Substitutions in a minibinder against a thioredoxin family protein

The target is a thioredoxin family protein from Gemmatimonadota, possibly a single domain of it: MKLLFFSADWCGVCHAKAPVAREIARAMKLPLEVIGLEEEGGRARAEELRIRTIPTLALVDGARVPFRLVGRLISPENAAHLAALAGYPRRPGAGA

The starting design is a minibinder of 64 residues: SDILSAELAESGTLYVKARRFSRRMLRLLRAMGVENALIELESGRVVKIEGRRIYYGTKAEFFQ

The predicted pose of the binder on its target:
């Protein structure tokens, strides 16, 4: 399981939300990967996960994407609520 | 849980894929302050939440 943060250098909201994404990752005790759309393979990864806007913070669990937060809605409170709605943590032991 | 995925979009609409819709799920959505949601069930049915109103239907009825 890991968090993916889709970003671009030209994106002001992305710069403002990057530290928030790191805070969320720490709170959830999950690795965070930052994916820049200008970087090699970044656009392909975004397309695979159907990322249409930036910034996007997505939880990825194997082939699943249990939740994603977009734009200004990226916050610790919203992440905690979506994780609870999705039944996070899922693995191991916690309900599965 | 019955939730397969959830996305909170910039518009404030919550998009959910789930196995089933339940009163527990509705209570959680209310606690989150979600005013608008589209919940796609594995059966192919869709639940639309619009404020305090709940509509039941198909994907064709609620998705364009």
């Amino acid at each position: 399981m890991k968090l993916l943060f889709f970003s671009a250098d030209w994106c002001g909201v992305c710069h403002a939300k990057a530290p928030v994404a790191r805070e969320i990752a720490r709170a959830m005790k999950l690795p965070l990967e930052v994916i820049g759309l200008e970087e090699e393979g970044g656009r392909a990864r975004a397309e695979e996960l159907r990322i249409r806007t930036i910034p996007t913070l997505a939880l990825v669990d194997g082939a699943r994407v249990p939740f994603r937060l977009v734009g200004r809605l990226i916050s610790p409170e919203n992440a905690a609520h979506l994780a609870a709605l999705a039944g996070y943590p899922r693995r191991p032991g916690a309900g599965a | 849980s019955d939730i397969l995925s959830a996305e909170l979009a910039e518009s404030g609409t919550l998009y959910v894929k789930a196995r089933r819709f339940s009163r527990r799920m509705l209570r959680l959505l209310r606690a989150m302050g979600v005013e608008n949601a589209l919940i796609e069930l594995e059966s192919g049915r869709v639940v639309k939440i619009e404020g305090r109103r709940i509509y039941y239907g198909t994907k064709a009825e609620f998705f364009q």

The site on the target has two parts. One is a strand, F67 to V70, flanked by loop residues V65 and P66 at one end and G71, R72 and L73 at the other. The second is a largely nonpolar helical surface made of N78, H81, L82, A84, L85 and A86, with G87 just beyond it.

All structures and changes in binding described here are computed predictions, unconfirmed by experiment. Each mutant makes one substitution in the best design so far and is compared with it. At first that is the starting design, which cannot be placed on the target with confidence.

1. L14→F puts an aromatic ring in the binder's second strand, replacing a leucine with no established contacts. Computed binding goes down. The mutant has no reliable placement either, so contacts cannot explain the loss, although the ring may be too bulky for the space leucine occupies.

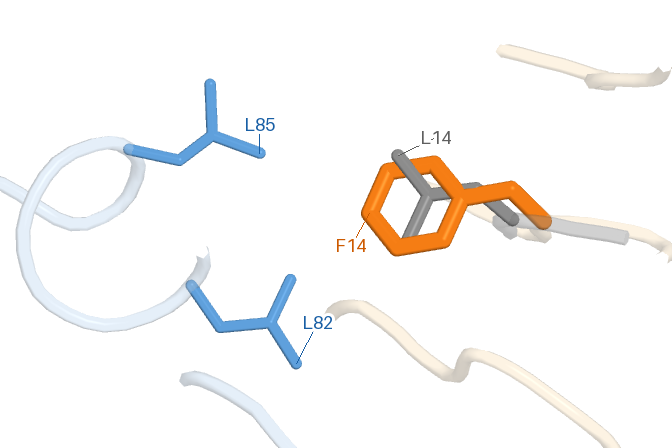
Binder substitution L14→F, with the old side chain in gray, the new one in orange, and target residues L82 and L85 in blue. The close-ups each come from a single predicted structure, whose polar contacts are dashed; the text goes by what most predictions agree on, which may be fewer bonds.

2. E10→R reverses the charge of a binder loop residue whose partners on the target are undetermined. The substitution is predicted to be deleterious. The complex stays uncertain, and it is only a possibility that a long, positive side chain is unwelcome around this loop.

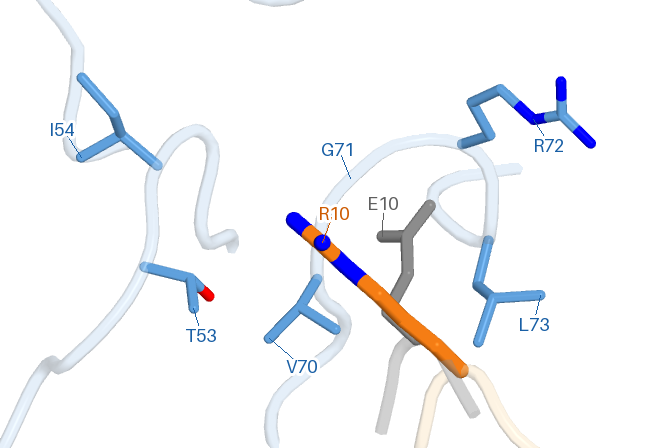
Binder substitution E10→R, shown with target T53, I54 and V70 to L73.

3. E7→Q removes a negative charge from the binder's first strand while keeping nearly the same shape. What the glutamate touches is unknown. Computed binding falls, and no dependable contacts emerge for the glutamine. Since size hardly changes, the charge itself may be useful.

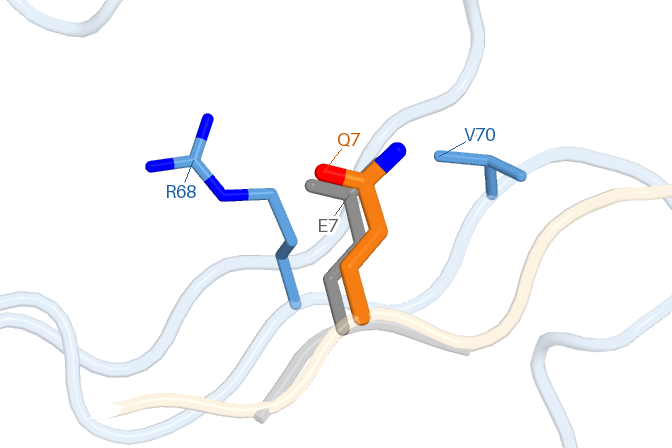
Binder substitution E7→Q, shown with target R68 and V70.

4. E7→K replaces the same glutamate, still without assigned partners, with a positive side chain. This is predicted to be deleterious. The model again leaves the binder's position unsettled, but the amide and the amine together suggest a preference for an acid at position 7.

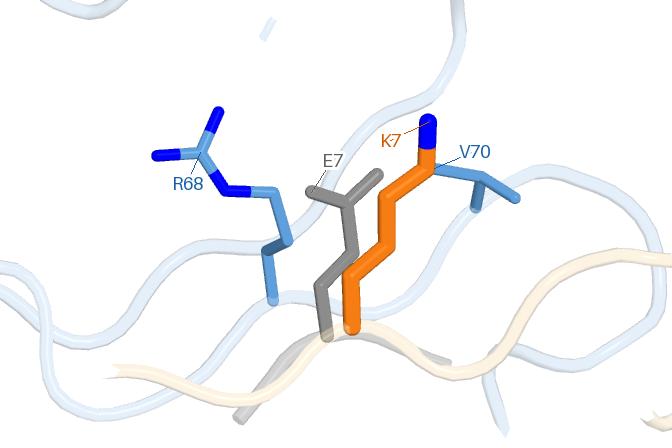
Binder substitution E7→K, shown with target R68 and V70.

5. R19→V exchanges a long, charged residue in a binder loop, with no known target contacts, for a short, branched, nonpolar one. Computed binding goes down. There is no trustworthy interface to explain why. Valine may suit the loop's shape or its exposure to water less well.

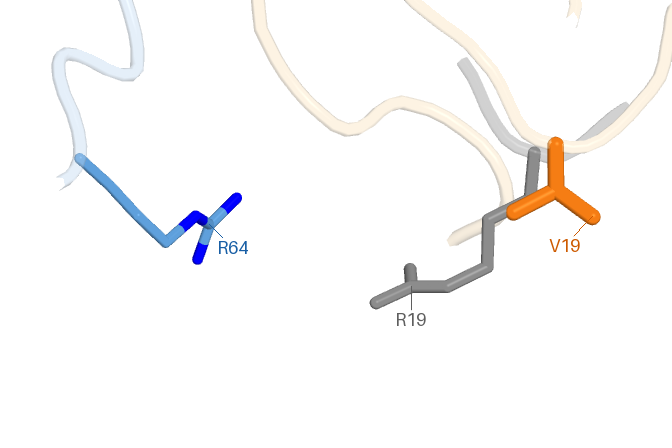
Binder substitution R19→V, shown with target R64.

6. L29→Y introduces a ring and a hydroxyl into the binder's helix, where the leucine's contacts are unresolved. The prediction is neutral, and the starting design remains the best design so far. Tyrosine does not settle how the binder sits, so the result says little about how well the ring would fit an interface.

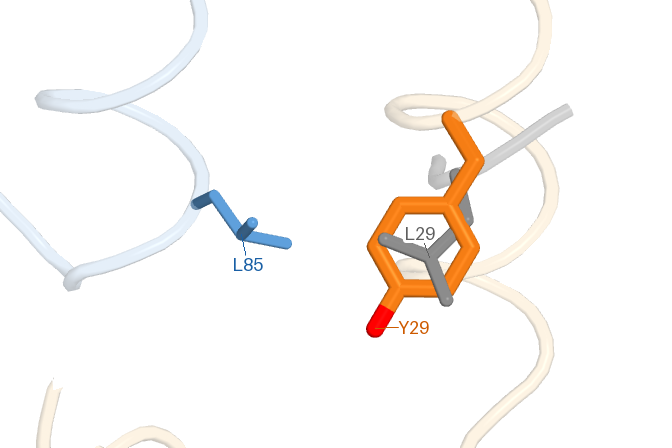
Binder substitution L29→Y, shown with target L85.

7. E10→W puts the largest aromatic side chain in place of the binder's loop glutamate, whose contacts are undefined. Computed binding drops, with no credible docked arrangement to inspect. Tryptophan and arginine both add bulk and remove the negative charge, and either change could be responsible.

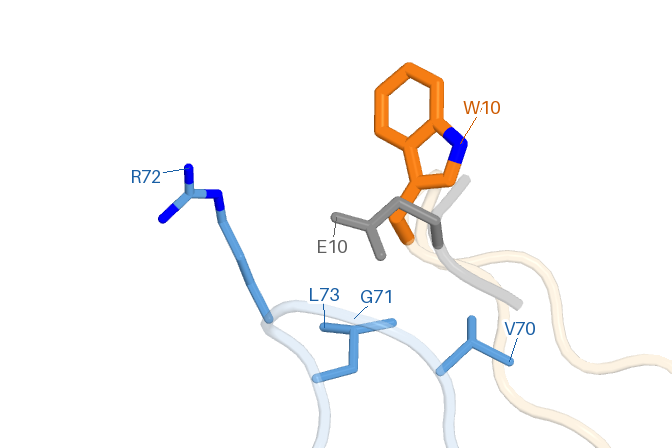
Binder substitution E10→W, shown with target V70, G71, R72 and L73.

8. L28→F enlarges a nonpolar residue of the binder's helix that has no assigned partner on the target. The mutant is predicted to be deleterious. Its placement remains doubtful, so the contacts offer no explanation. A rigid ring may be harder to accommodate here than an aliphatic chain.

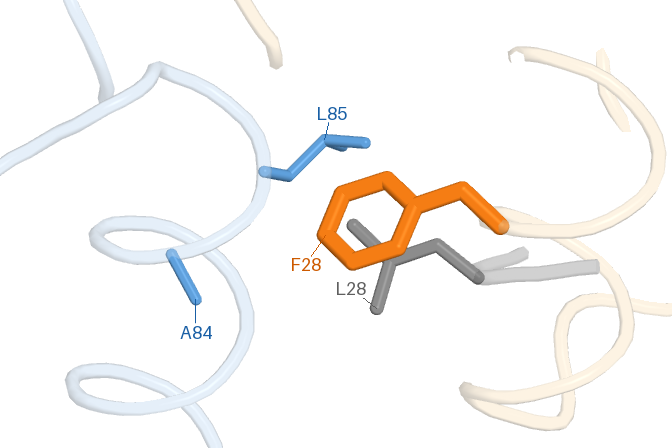
Binder substitution L28→F, shown with target A84 and L85.

9. G12→T adds a branched side chain to the binder's second strand, at a glycine with no established contacts. Computed binding goes down, and the complex is still unresolved. Glycine permits tight spacing and unusual backbone angles, and threonine may interfere with either.

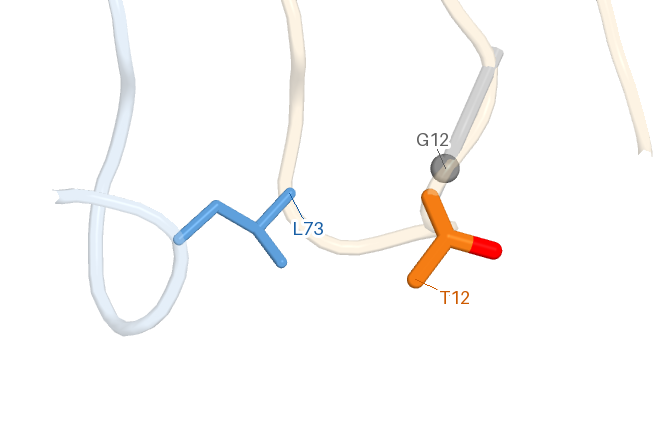
Binder substitution G12→T, shown with target L73.

10. I3→V trims one carbon from a loop residue near the binder's N terminus, where the isoleucine's contacts are unknown. Computed binding goes up, and this mutant becomes the best design so far. The binder now takes a well-defined position, with V3 resting against target L85 and A86. The smaller side chain probably fits the end of the target helix more easily while remaining nonpolar, though there is no reliable model of the isoleucine for comparison.

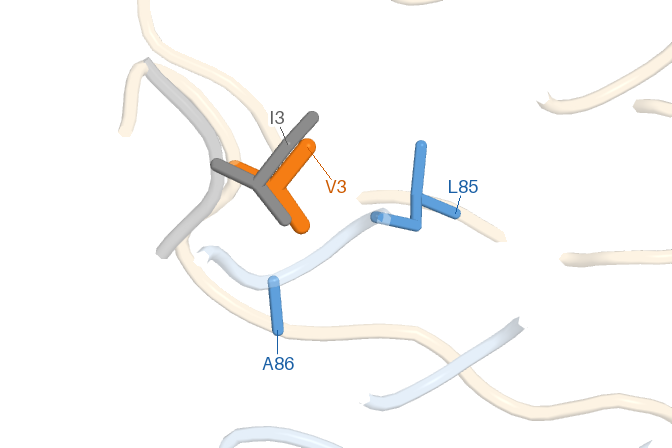
Binder substitution I3→V, shown with target L85 and A86.

11. L28→K places a charge in the binder's helix, where the leucine now lies against target A84 and L85. Computed binding is about unchanged, and leucine stays. Lysine keeps the contact with L85, plausibly through its hydrocarbon stem, but loses A84. Elsewhere, binder S1 moves its hydrogen bond from the backbone of target A86 to that of L85, binder S5 meets target P66, and binder L8 leaves target N78. These gains and losses may offset one another.

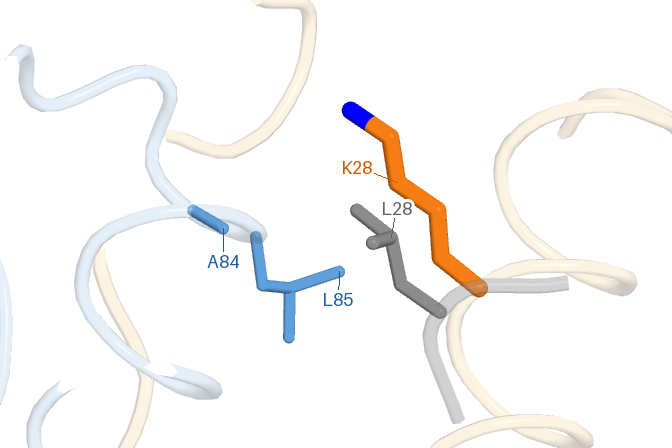
Binder substitution L28→K, shown with target A84 and L85.

12. A9→I enlarges a residue in the binder's first strand that only grazes target V70 and L73. The substitution is predicted to be deleterious, and the binder can no longer be placed reliably. Isoleucine generally suits both strands and nonpolar neighbors, so crowding is a likely cause. A light contact need not mean there is room to fill.

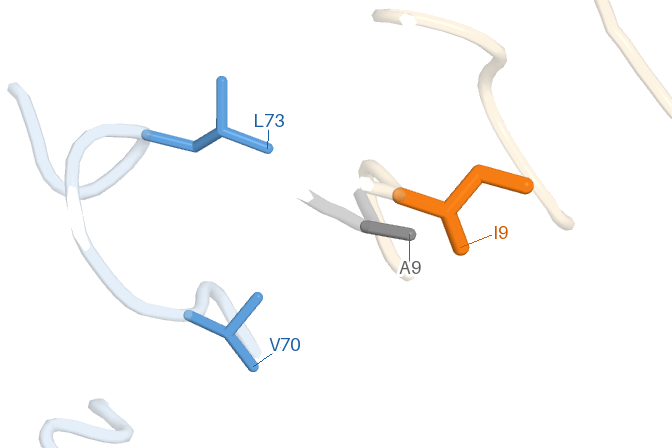
Binder substitution A9→I, shown with target V70 and L73.

13. L28→A removes most of the binder side chain that touches target A84 and L85. The change is predicted to be neutral and is not kept. Alanine only brushes L85. As with lysine, binder S5 reaches target P66, and the hydrogen bond from binder S1 shifts from the backbone of target A86 to L85. The leucine's packing seems dispensable or easily compensated. Only phenylalanine, tried in the starting design, is predicted to do harm here.

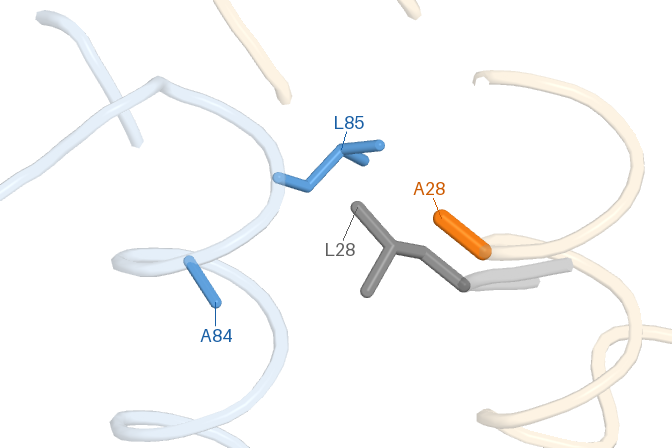
Binder substitution L28→A, shown with target A84 and L85.

14. E10→D shortens the binder's loop acid by one methylene group, at a position where glutamate leans on target V70. Computed binding goes up sharply, and D10 joins V3 in the best design so far. The aspartate forms a salt bridge with target R72 and a hydrogen bond to its backbone. Binder L8 gains a backbone hydrogen bond with target V70, binder E7 now contacts that valine, and binder S1 hydrogen bonds to the backbone of target L85. The shorter acid appears to hold its charge at a suitable distance for R72 while letting the two strands pair further. This also fits the earlier losses with arginine and tryptophan, which are larger and lack the negative charge.

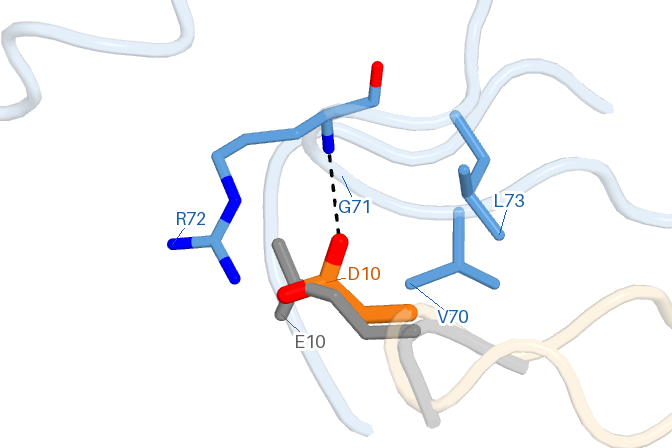
Binder substitution E10→D, shown with target V70, G71, R72 and L73.

15. L29→I moves the branch point of a side chain in the binder's helix that sits against target L85. The substitution is predicted to be beneficial and is carried forward. Isoleucine keeps that contact, and binder L14 now reaches L85 too. With size and polarity essentially unchanged, the gain probably comes from a snugger fit around the target leucine. Tyrosine gives no such gain, though it is tried only in the starting design.

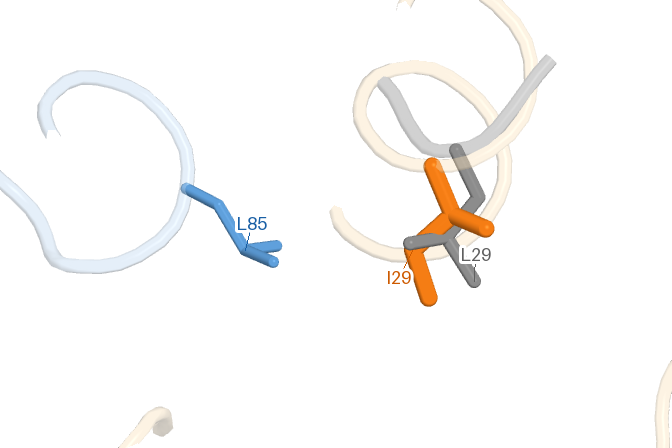
Binder substitution L29→I, shown with target L85.

16. M32→R puts a charged group in the binder's helix, where methionine nestles against target H81 and L82. Computed binding goes down steeply. Arginine still touches H81 but loses L82, and a new hydrogen bond from the backbone of binder L28 to target H81 does not make up for it. The likely costs are lost nonpolar packing and a charge brought close to a hydrophobic surface.

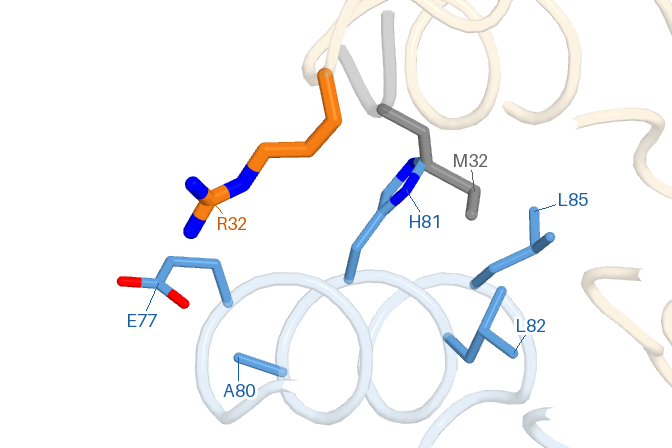
Binder substitution M32→R, shown with target E77, A80, H81, L82 and L85.

17. A31→L extends a residue of the binder's helix that makes only glancing contact with target H81. Computed binding holds about level, so alanine is retained. Leucine likewise just skims H81, which suggests that the added carbons point mostly away from the target.

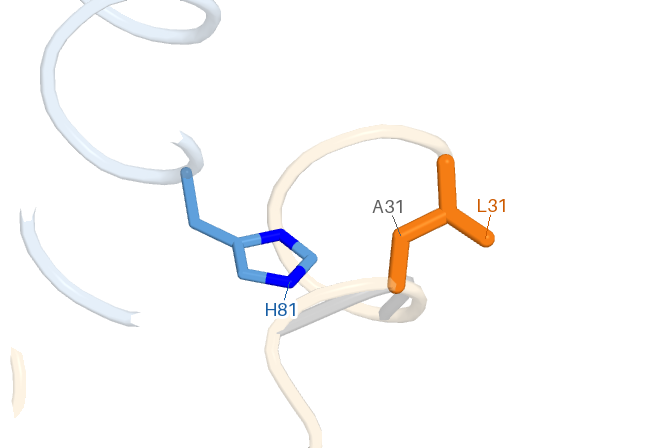
Binder substitution A31→L, shown with target H81.

18. M32→Q replaces the binder methionine that contacts target H81 and L82 with a polar, uncharged residue of similar length. It is predicted to be deleterious, and methionine stays. Glutamine keeps both neighbors and adds a hydrogen bond to the backbone of target N78, while the backbone of binder A31 gains one to target H81. The contacts alone therefore do not explain the loss. Stripping water from the amide may cost more than the new bonds repay, which would agree with the larger penalty for charged arginine.

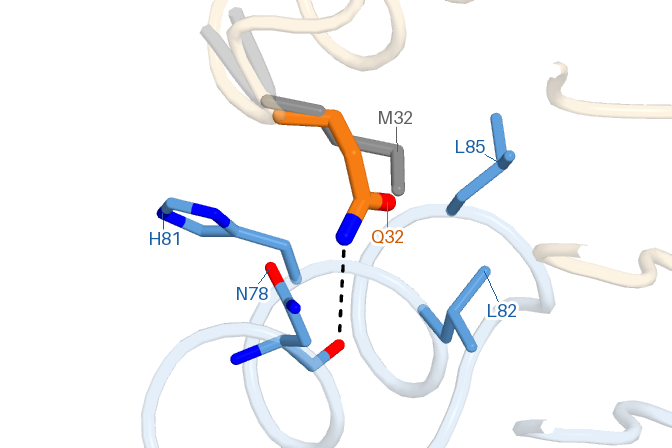
Binder substitution M32→Q, shown with target N78, H81, L82 and L85.

The best design overall carries I3→V, E10→D and L29→I, has a confidently modelled interface, and is predicted to bind far better than the start: SDVLSAELADSGTLYVKARRFSRRMLRLIRAMGVENALIELESGRVVKIEGRRIYYGTKAEFFQ

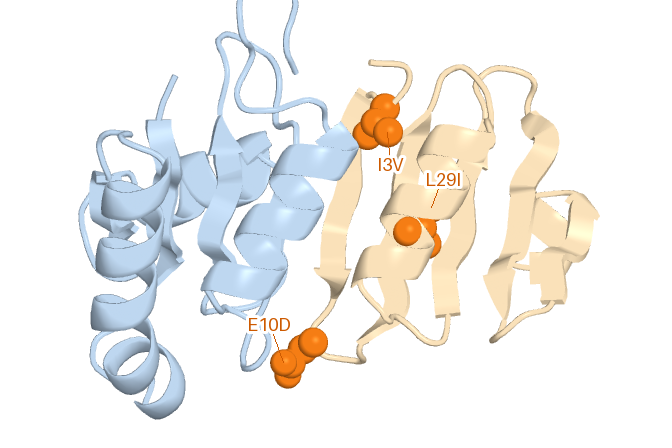
The whole final complex, with the target in pale blue, the binder in pale orange, and the side chains that differ from the start as orange spheres.

The predictions favor a binder that pairs a strand with the target's strand and ends that pairing with a short acid. Binder A6 makes backbone hydrogen bonds with target P66 and R68, and binder L8 does so with target R68 and V70. The L8 side chain also bridges the two parts of the site, touching target L69, L73, N78 and L82. Neither binder position is varied, so their importance is inferred from the structure alone. Glutamate is preferred to glutamine or lysine at binder position 7, plausibly because it lies against target R68 as well as V70. The largest predicted gain comes from aspartate at position 10, which rests on target G71 and engages both the charge and the backbone of R72.

On the target helix, the predictions favor nonpolar side chains of moderate size and closely matched shape. Binder V3, L14, L28 and I29 surround target L85, and binder M32 covers target H81 and L82. There is some latitude at binder position 28, which accepts lysine or alanine, and at position 31, which accepts leucine. The predictions argue against polar or charged residues at binder position 32, even when they add hydrogen bonds, and against large, nonacidic residues at 10. They also disfavor phenylalanine at 14 or 28, isoleucine at 9, threonine at 12 and valine at 19, although no reliable structure shows why.